Student: The target is a bacterial DUF5615 domain-containing protein: MSAMRFLLDENVDVLYHTQLLEREPTIVAWMVGTPGAPPKGTLDPTILVWCERNSFILVTNNRHSMPAHLQDHLAQGQHIPGIFILNAKMSVGETIEELLLIWGASHEQEYRDNIWFLPVSS

The starting nanobody, numbered sequentially rather than by an antibody scheme, is: EVKLVESGGGLVQPGGSLRLSCAASGFTFSIFLMGWYRQTPGKQRDLVADIDSDGSTDYGDSVKGRFTISRDNTKNTVYLQMNSLKPEDTAVYYCAAFNRRENQNYYWGQGTQVTVSS

Predicted starting complex, target first:
């Protein structure tokens, strides 16, 4: 069983969360704005700190500003398990399959401190 | 060693045009996602435009229709043509590079100042 945990950004379609859990009920996948997760409106730099503290990989569609946020985060001596950028050319089903393949991998540190545009697998 | 060197910044009046260049070395330019970001004092860097290895482009909402990104793989250079400049375009402009195949962090240049004022 993978120890990977995913935090879906508030702008990610809730369908991604629903379908992940339907396909793999044991996955830890939370959405911003739900109990225990950061509330909606939480700024990206704060989201990155939260993900580091709680060991979550961030899943987001924010390709415009996230690279700069990560650079600032790392420059402060901080870290993160990883950031996945969704691909608008992938279907929901393709994206869920990719996330499940990643989740099934045994290497939790593989994505540390980097941005990864989906799909990651070849 | 990866190097990104921006040029072409300067002072320009509102409505004017400017062309930025970013000369790249130390990597296989043709396979990188190349881009321009900008930052005003006290704010974070935001995407202005990027261009992928296949020629696909993306633009920030505030610059669509006014700015054009292009690349010349034979010169290892990415360009930003900025037309119809506004005072709110005043910023430090940074060249950025990302290797999608290795999924590494972004590489950044040192920046070039663009100032739009009368």
């Amino acid at each position: 069983m993978s120890a990977m945990r995913f935090l879906l950004d508030e702008n990610v379609d809730v369908l991604y969360h629903t379908q992940l859990l339907e396909r793999e009920p044991t996955i830890v996948a939370w959405m911003v704005g739900t109990p225990g997760a950061p509330p909606k409106g939480t700024l990206d730099p704060t989201i990155l700190v939260w993900c580091e503290r709680n060991s979550f990989i961030l899943v987001t569609n924010n390709r415009h500003s996230m690279p700069a946020h990560l650079q600032d985060h790392l420059a402060q001596g901080q870290h993160i398990p990883g950031i996945f950028i969704l691909n608008a050319k992938m279907s929901v089903g393709e994206t869920i399959e990719e996330l499940l393949l990643i989740w099934g991998a045994s290497h939790e540190q593989e994505y540390r401190d980097n941005i990864w545009f989906l799909p990651v697998s070849s | 060693e990866v190097k990104l060197v921006e040029s072409g910044g300067g002072l320009v009046q509102p409505g004017g045009s400017l062309r930025l260049s970013c000369a790249a070395s130390g990597f296989t330019f043709s396979i990188f996602l190349m881009g321009w970001y900008r930052q005003t004092p006290g704010k974070q860097r935001d995407l202005v435009a990027d261009i992928d290895s296949d020629g696909s482009t993306d633009y920030g909402d505030s610059v669509k229709g006014r700015f054009t990104i292009s690349r010349d793989n034979t010169k290892n250079t990415v360009y930003l043509q900025m037309n119809s400049l506004k005072p709110e375009d005043t910023a430090v402009y940074y060249c950025a590079a990302f290797n999608r195949r290795e999924n590494q962090n972004y590489y950044w240049g040192q920046g070039t100042q663009v100032t739009v004022s009368s």

Where does it sit?

Tutor: It covers the target's Arg63 and His64 loop, the helix containing Pro67, and the strand from Asn114 to Phe117. All structures and binding effects here are computed estimates that experiments would need to confirm.

Student: True or false: relative to the start, S56W with Q104H would favor binding.

Tutor: False; the pair is predicted to disfavor it. Binder Ser56 in CDR2 grazes target Lys89, and Gln104 in CDR3 grazes target Asn114 and Ile115. The rings may fit poorly, but the mutant has no reliable pose to show why.

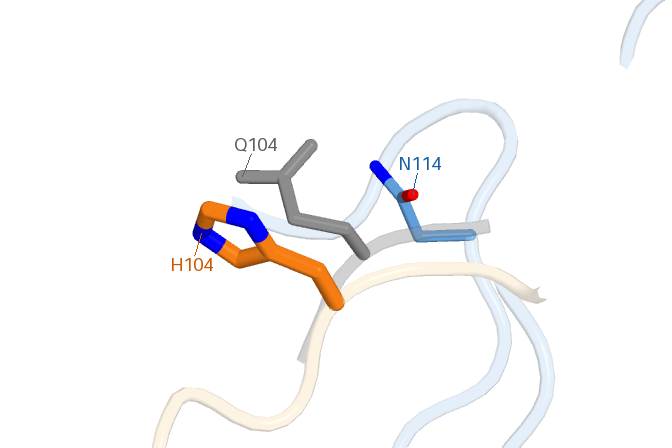
Q104H beside target Asn114, with the old side chain gray, the new one orange and the target blue. Each close-up shows one of several predicted models, with close polar atoms joined by dashes; some don't hold up in repeat predictions, and the text doesn't count them.

Student: Is the N103G, N105G mutant predicted to bind more strongly?

Tutor: No, it is predicted to bind more weakly. Binder Asn103 rests on target Trp116, while binder Asn105 hydrogen-bonds to target Asp113 and Asn114. The mutant's placement is uncertain; glycines remove both side chains and may loosen CDR3.

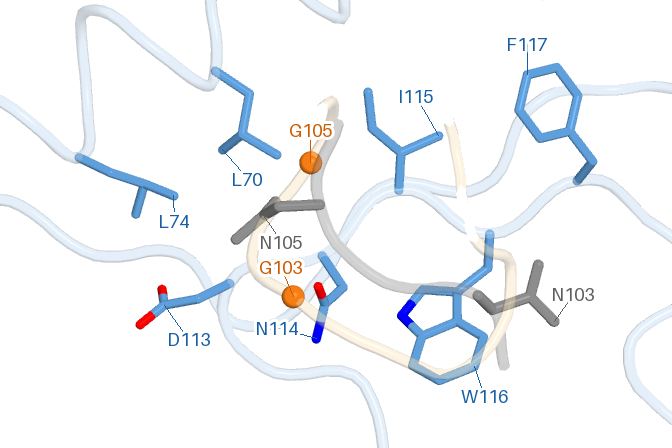
N103G and N105G overlaid on the earlier pose, near target Asp113, Asn114 and Trp116.

Student: Would I regret ordering N105D with Y106D?

Tutor: Probably; predicted binding gets worse, with no dependable pose. The binder loses the Tyr106 ring against target Pro67 and adds negative charge near target Asp113. Either could hurt.

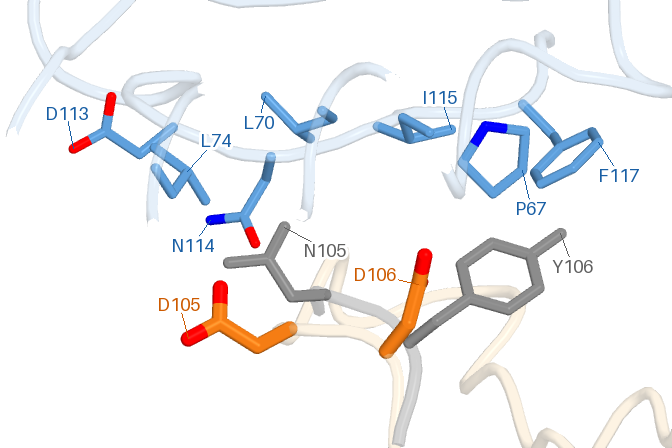
N105D and Y106D overlaid on the earlier pose, near target Pro67, Asp113 and Asn114.

Student: True or false: D58N would favor binding.

Tutor: False; it is expected to disfavor it. Asp58 in CDR2 forms a salt bridge with target Arg63 and a hydrogen bond with target His64. Asparagine is similarly sized but neutral, so the charge probably matters, though the new contacts are unresolved.

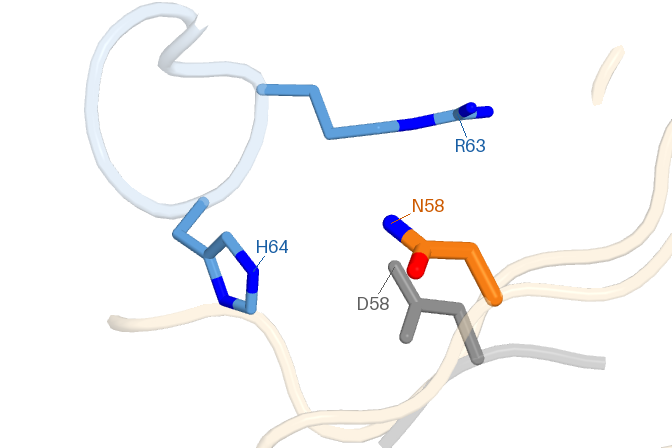
D58N beside target Arg63 and His64.

Student: Is R100L predicted to bind more strongly?

Tutor: No, modelled binding is weaker, and the pose uncertain. Arg100 in CDR3 lies against target Phe117, close to the like charge of target Arg63. Leucine would remove that repulsion, so arginine's reach or polarity may be worth more.

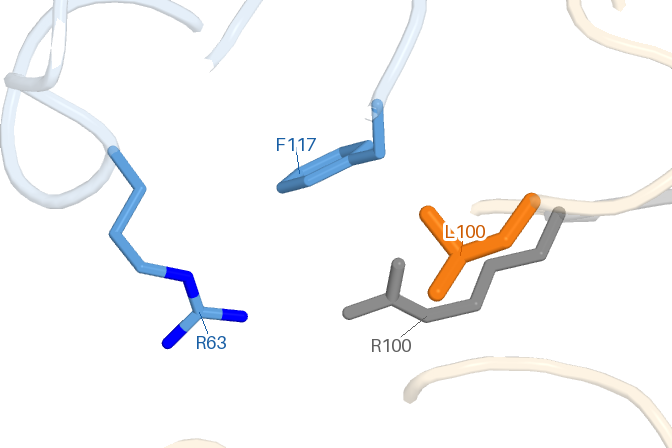
R100L overlaid on the earlier pose, near target Arg63 and Phe117.

Student: Is D50S with D58E something I'd regret ordering?

Tutor: Probably; computed binding declines. Both CDR2 aspartates pair with target Arg63. Serine removes one charge and glutamate extends the other, plausibly disrupting that arrangement, but no clear pose emerges.

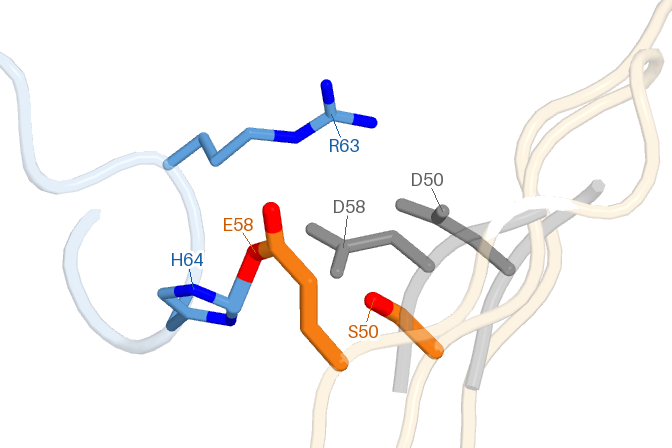
D50S and D58E beside target Arg63 and His64.

Student: True or false: R100P with N103R would favor binding.

Tutor: False; the prediction is weaker binding. These changes replace the binder side chains lying on target Phe117 and Trp116. Proline might also distort CDR3, although the mutant cannot be placed reliably.

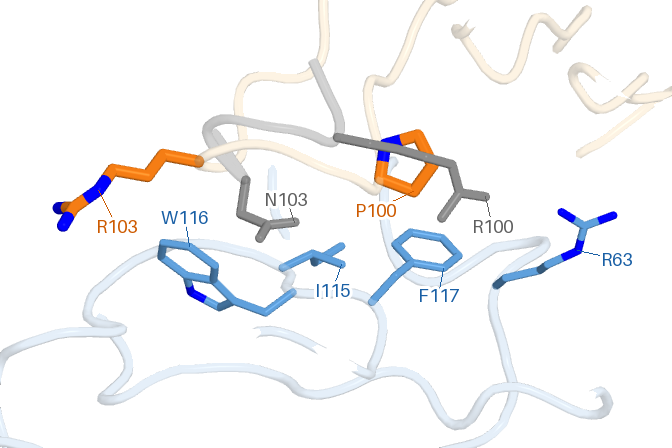
R100P and N103R near target Arg63, Trp116 and Phe117.

Student: Is N103R with N105G expected to bind more strongly?

Tutor: No, weaker binding is expected. Both binder asparagines engage the target between Asp113 and Trp116. A long cation and a flexible glycine may suit that stretch less well, though their contacts are unknown.

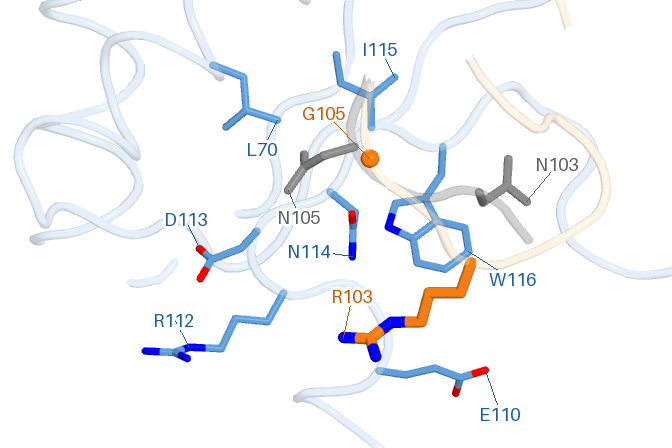
N103R and N105G overlaid on the earlier pose, near target Asp113, Asn114 and Trp116.

Student: Would I regret ordering F98Y with N99D?

Tutor: No, predicted binding improves, and this mutant becomes the incumbent. In CDR3, Tyr98 keeps phenylalanine's packing against target Phe117 and adds a hydrogen bond to the backbone of target Ile115. Binder position 99 has no stable contact before or after. The new hydroxyl is a plausible cause, but the changes are not tested separately.

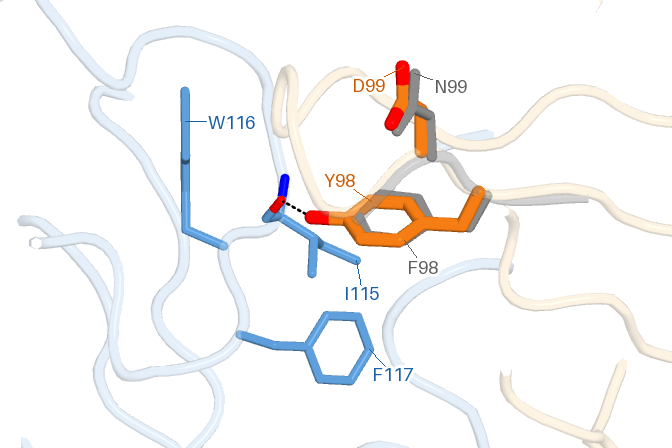
F98Y and N99D near target Ile115, Trp116 and Phe117.

Student: True or false: relative to the incumbent, Y59Q with Y106L would favor binding.

Tutor: False; predicted binding falls sharply, leaving no trustworthy pose. Binder Tyr59 only brushes target His64, whereas binder Tyr106 lies against target Pro67 and Phe117. Leucine may fit those rings poorly, though either change could contribute.

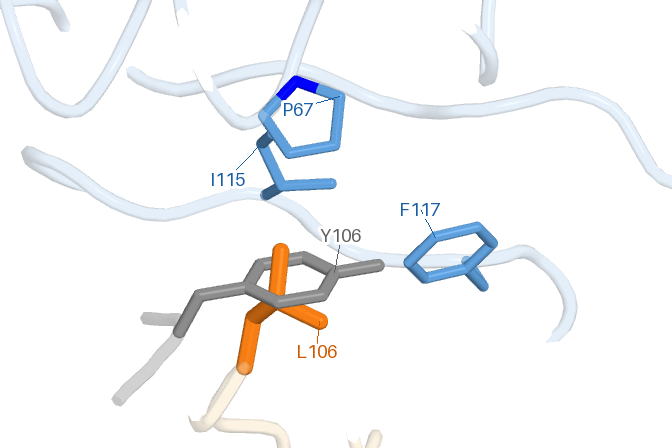
Y106L beside target Pro67, Ile115 and Phe117.

Student: Is D50S with Y98W predicted to bind more strongly?

Tutor: No, it is predicted to bind far more weakly. The binder gives up a charge facing target Arg63 and the hydroxyl near target Ile115. Tryptophan may also be too bulky, but its placement is unsettled.

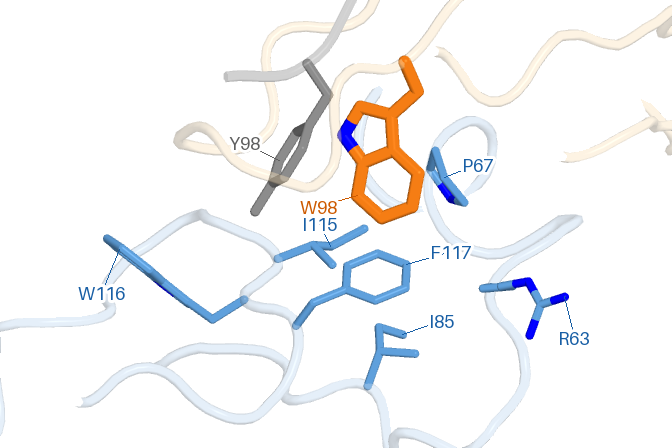
Y98W near target Arg63, Ile115 and Phe117.

Student: Is N103D with Y106R an order I'd regret?

Tutor: Probably; modelled binding gets much worse, without a clear pose. Binder Asn103 now only skims target Asn114 and Trp116. Replacing binder Tyr106 offers a charge to the nonpolar target Pro67 and Phe117, a likely mismatch, though the aspartate may hurt too.

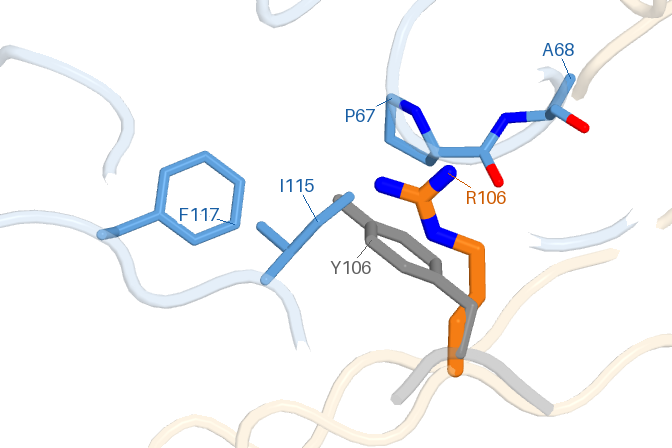
Y106R overlaid on the earlier pose, near target Pro67 and Phe117.

Student: True or false: Y59S with Y98Q would favor binding.

Tutor: False; it is predicted to disfavor binding heavily. The binder loses one ring near target His64 and another against target Phe117. Glutamine can hydrogen-bond but probably cannot replace aromatic packing; the mutant's contacts remain uncertain.

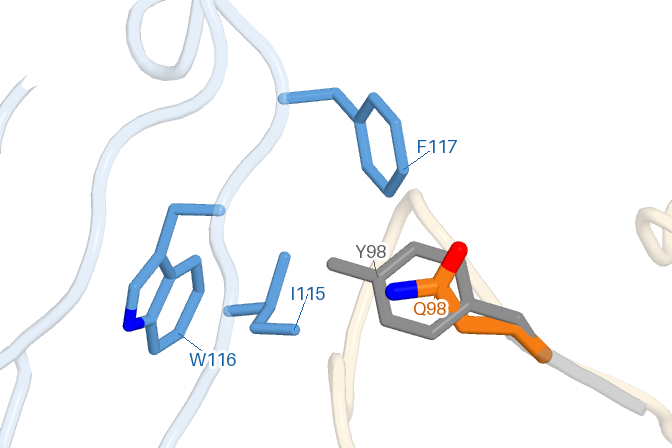
Y98Q beside target Ile115, Trp116 and Phe117.

Student: Is Y106F predicted to bind more strongly?

Tutor: No, computed binding is weaker. Binder Phe106 still meets target Pro67 and Phe117, and binder Asp54 even gains a salt bridge to target Lys89. The contacts don't explain the preference for tyrosine.

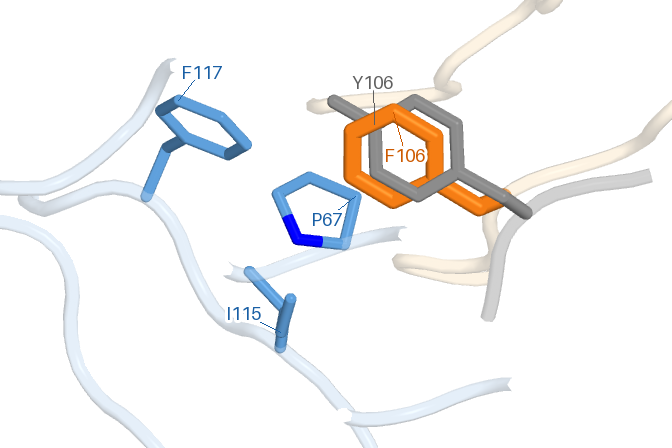
Y106F beside target Pro67, Ile115 and Phe117.

Student: Would I regret ordering D50S with R100D?

Tutor: Probably; expected binding drops steeply. An acid at binder position 100 might attract target Arg63, but the mutant sacrifices both binder Asp50's salt bridge and the arginine lying on target Phe117. No reliable pose shows any compensation.

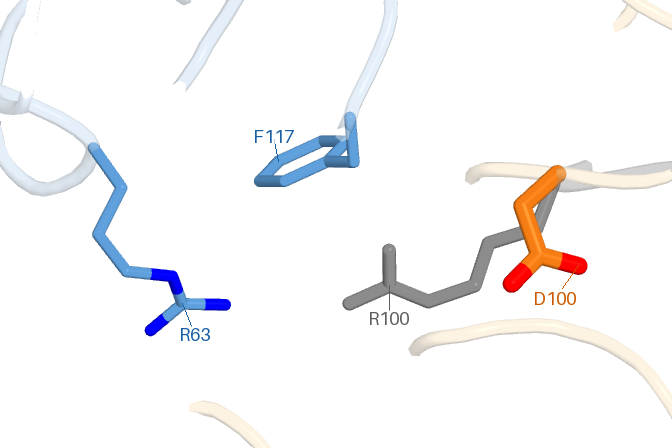
R100D overlaid on the earlier pose, near target Arg63 and Phe117.

Student: True or false: Q104R would favor binding.

Tutor: True, by prediction, so it joins the incumbent. Binder Gln104 only grazes target Asn114 and Ile115, whereas Arg104 settles against target Asn114 and Trp116. Its long chain and flat, charged tip may suit the tryptophan ring.

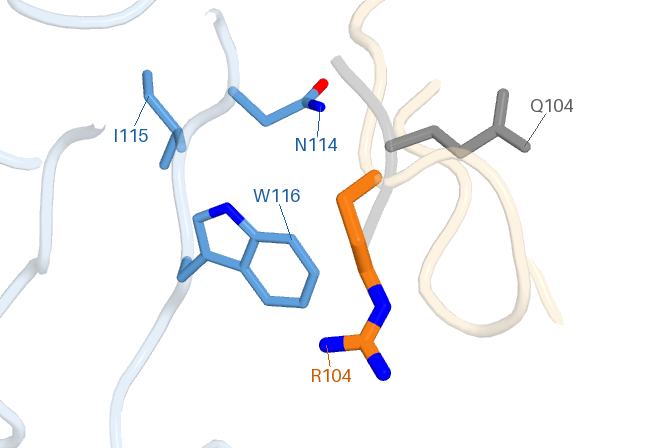
Q104R beside target Asn114, Ile115 and Trp116.

Student: Is F32Q with D99S predicted to bind more strongly?

Tutor: Yes, predicted binding is far stronger, and both changes are kept. Neither position 32 in CDR1 nor 99 in CDR3 holds a target contact, before or after. Elsewhere, binder Ser56 gains a hydrogen bond to target Lys89. Binder Tyr98 adds packing against target Trp116 and moves its hydrogen bond from the target's Ile115 backbone to that of Phe117. Binder Arg45 and Arg104 lose their packing against target Ala68 and Asn114, respectively. The benefit is presumably indirect, perhaps through loop shape, and cannot be assigned to either change.

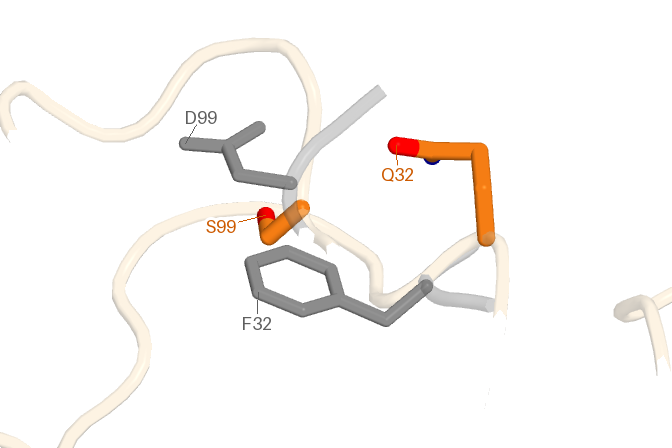
F32Q and D99S, with the old binder overlaid on the new pose and no target residue close enough to draw.

Student: Is R104K with N105R something I'd regret ordering?

Tutor: Probably; predicted binding gets much worse. Binder Lys104 loses arginine's light contacts with target Leu74, Asp113 and Asn114. Binder Arg105 lies against target Asn114 and Trp116 but lacks asparagine's hydrogen bonds to target Asn114 and Ile115. Binder Asn103 also loses its backbone bond to target Asn114. Packing apparently cannot replace that network.

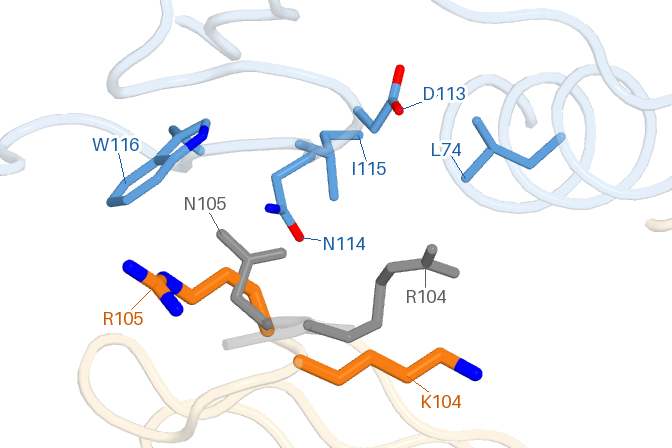
R104K and N105R near target Asn114, Ile115 and Trp116.

Student: Which design comes out best?

Tutor: The incumbent carrying F32Q, F98Y, N99S and Q104R, which has a confidently modelled interface and is predicted to bind far better than the start: EVKLVESGGGLVQPGGSLRLSCAASGFTFSIQLMGWYRQTPGKQRDLVADIDSDGSTDYGDSVKGRFTISRDNTKNTVYLQMNSLKPEDTAVYYCAAYSRRENRNYYWGQGTQVTVSS

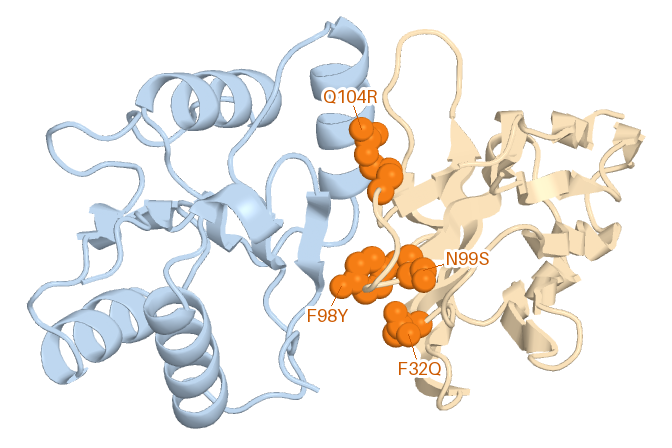
The final complex, with the target pale blue, the binder pale orange and side chains differing from the start as orange spheres.

Student: What does this target want from a binder?

Tutor: The predictions favor aspartates at binder positions 50 and 58 facing target Arg63, though only Asp58 is tested alone. They favor binder Tyr98 against target Trp116 and Phe117, and binder Tyr106 against target Pro67, Ile115 and Phe117. Binder Asn103 and Asn105 hydrogen-bond along the target strand, while binder Arg100 ends up reaching target Pro119 and Val120. Framework Tyr37, Gln44 and Trp108, never varied, meet the target helix.

They also favor arginine at binder position 104 and, away from direct contact, Gln32 together with Ser99. They disfavor mutants that neutralize those acids, replace either tyrosine or Arg100, or put glycine or charge in place of the two asparagines.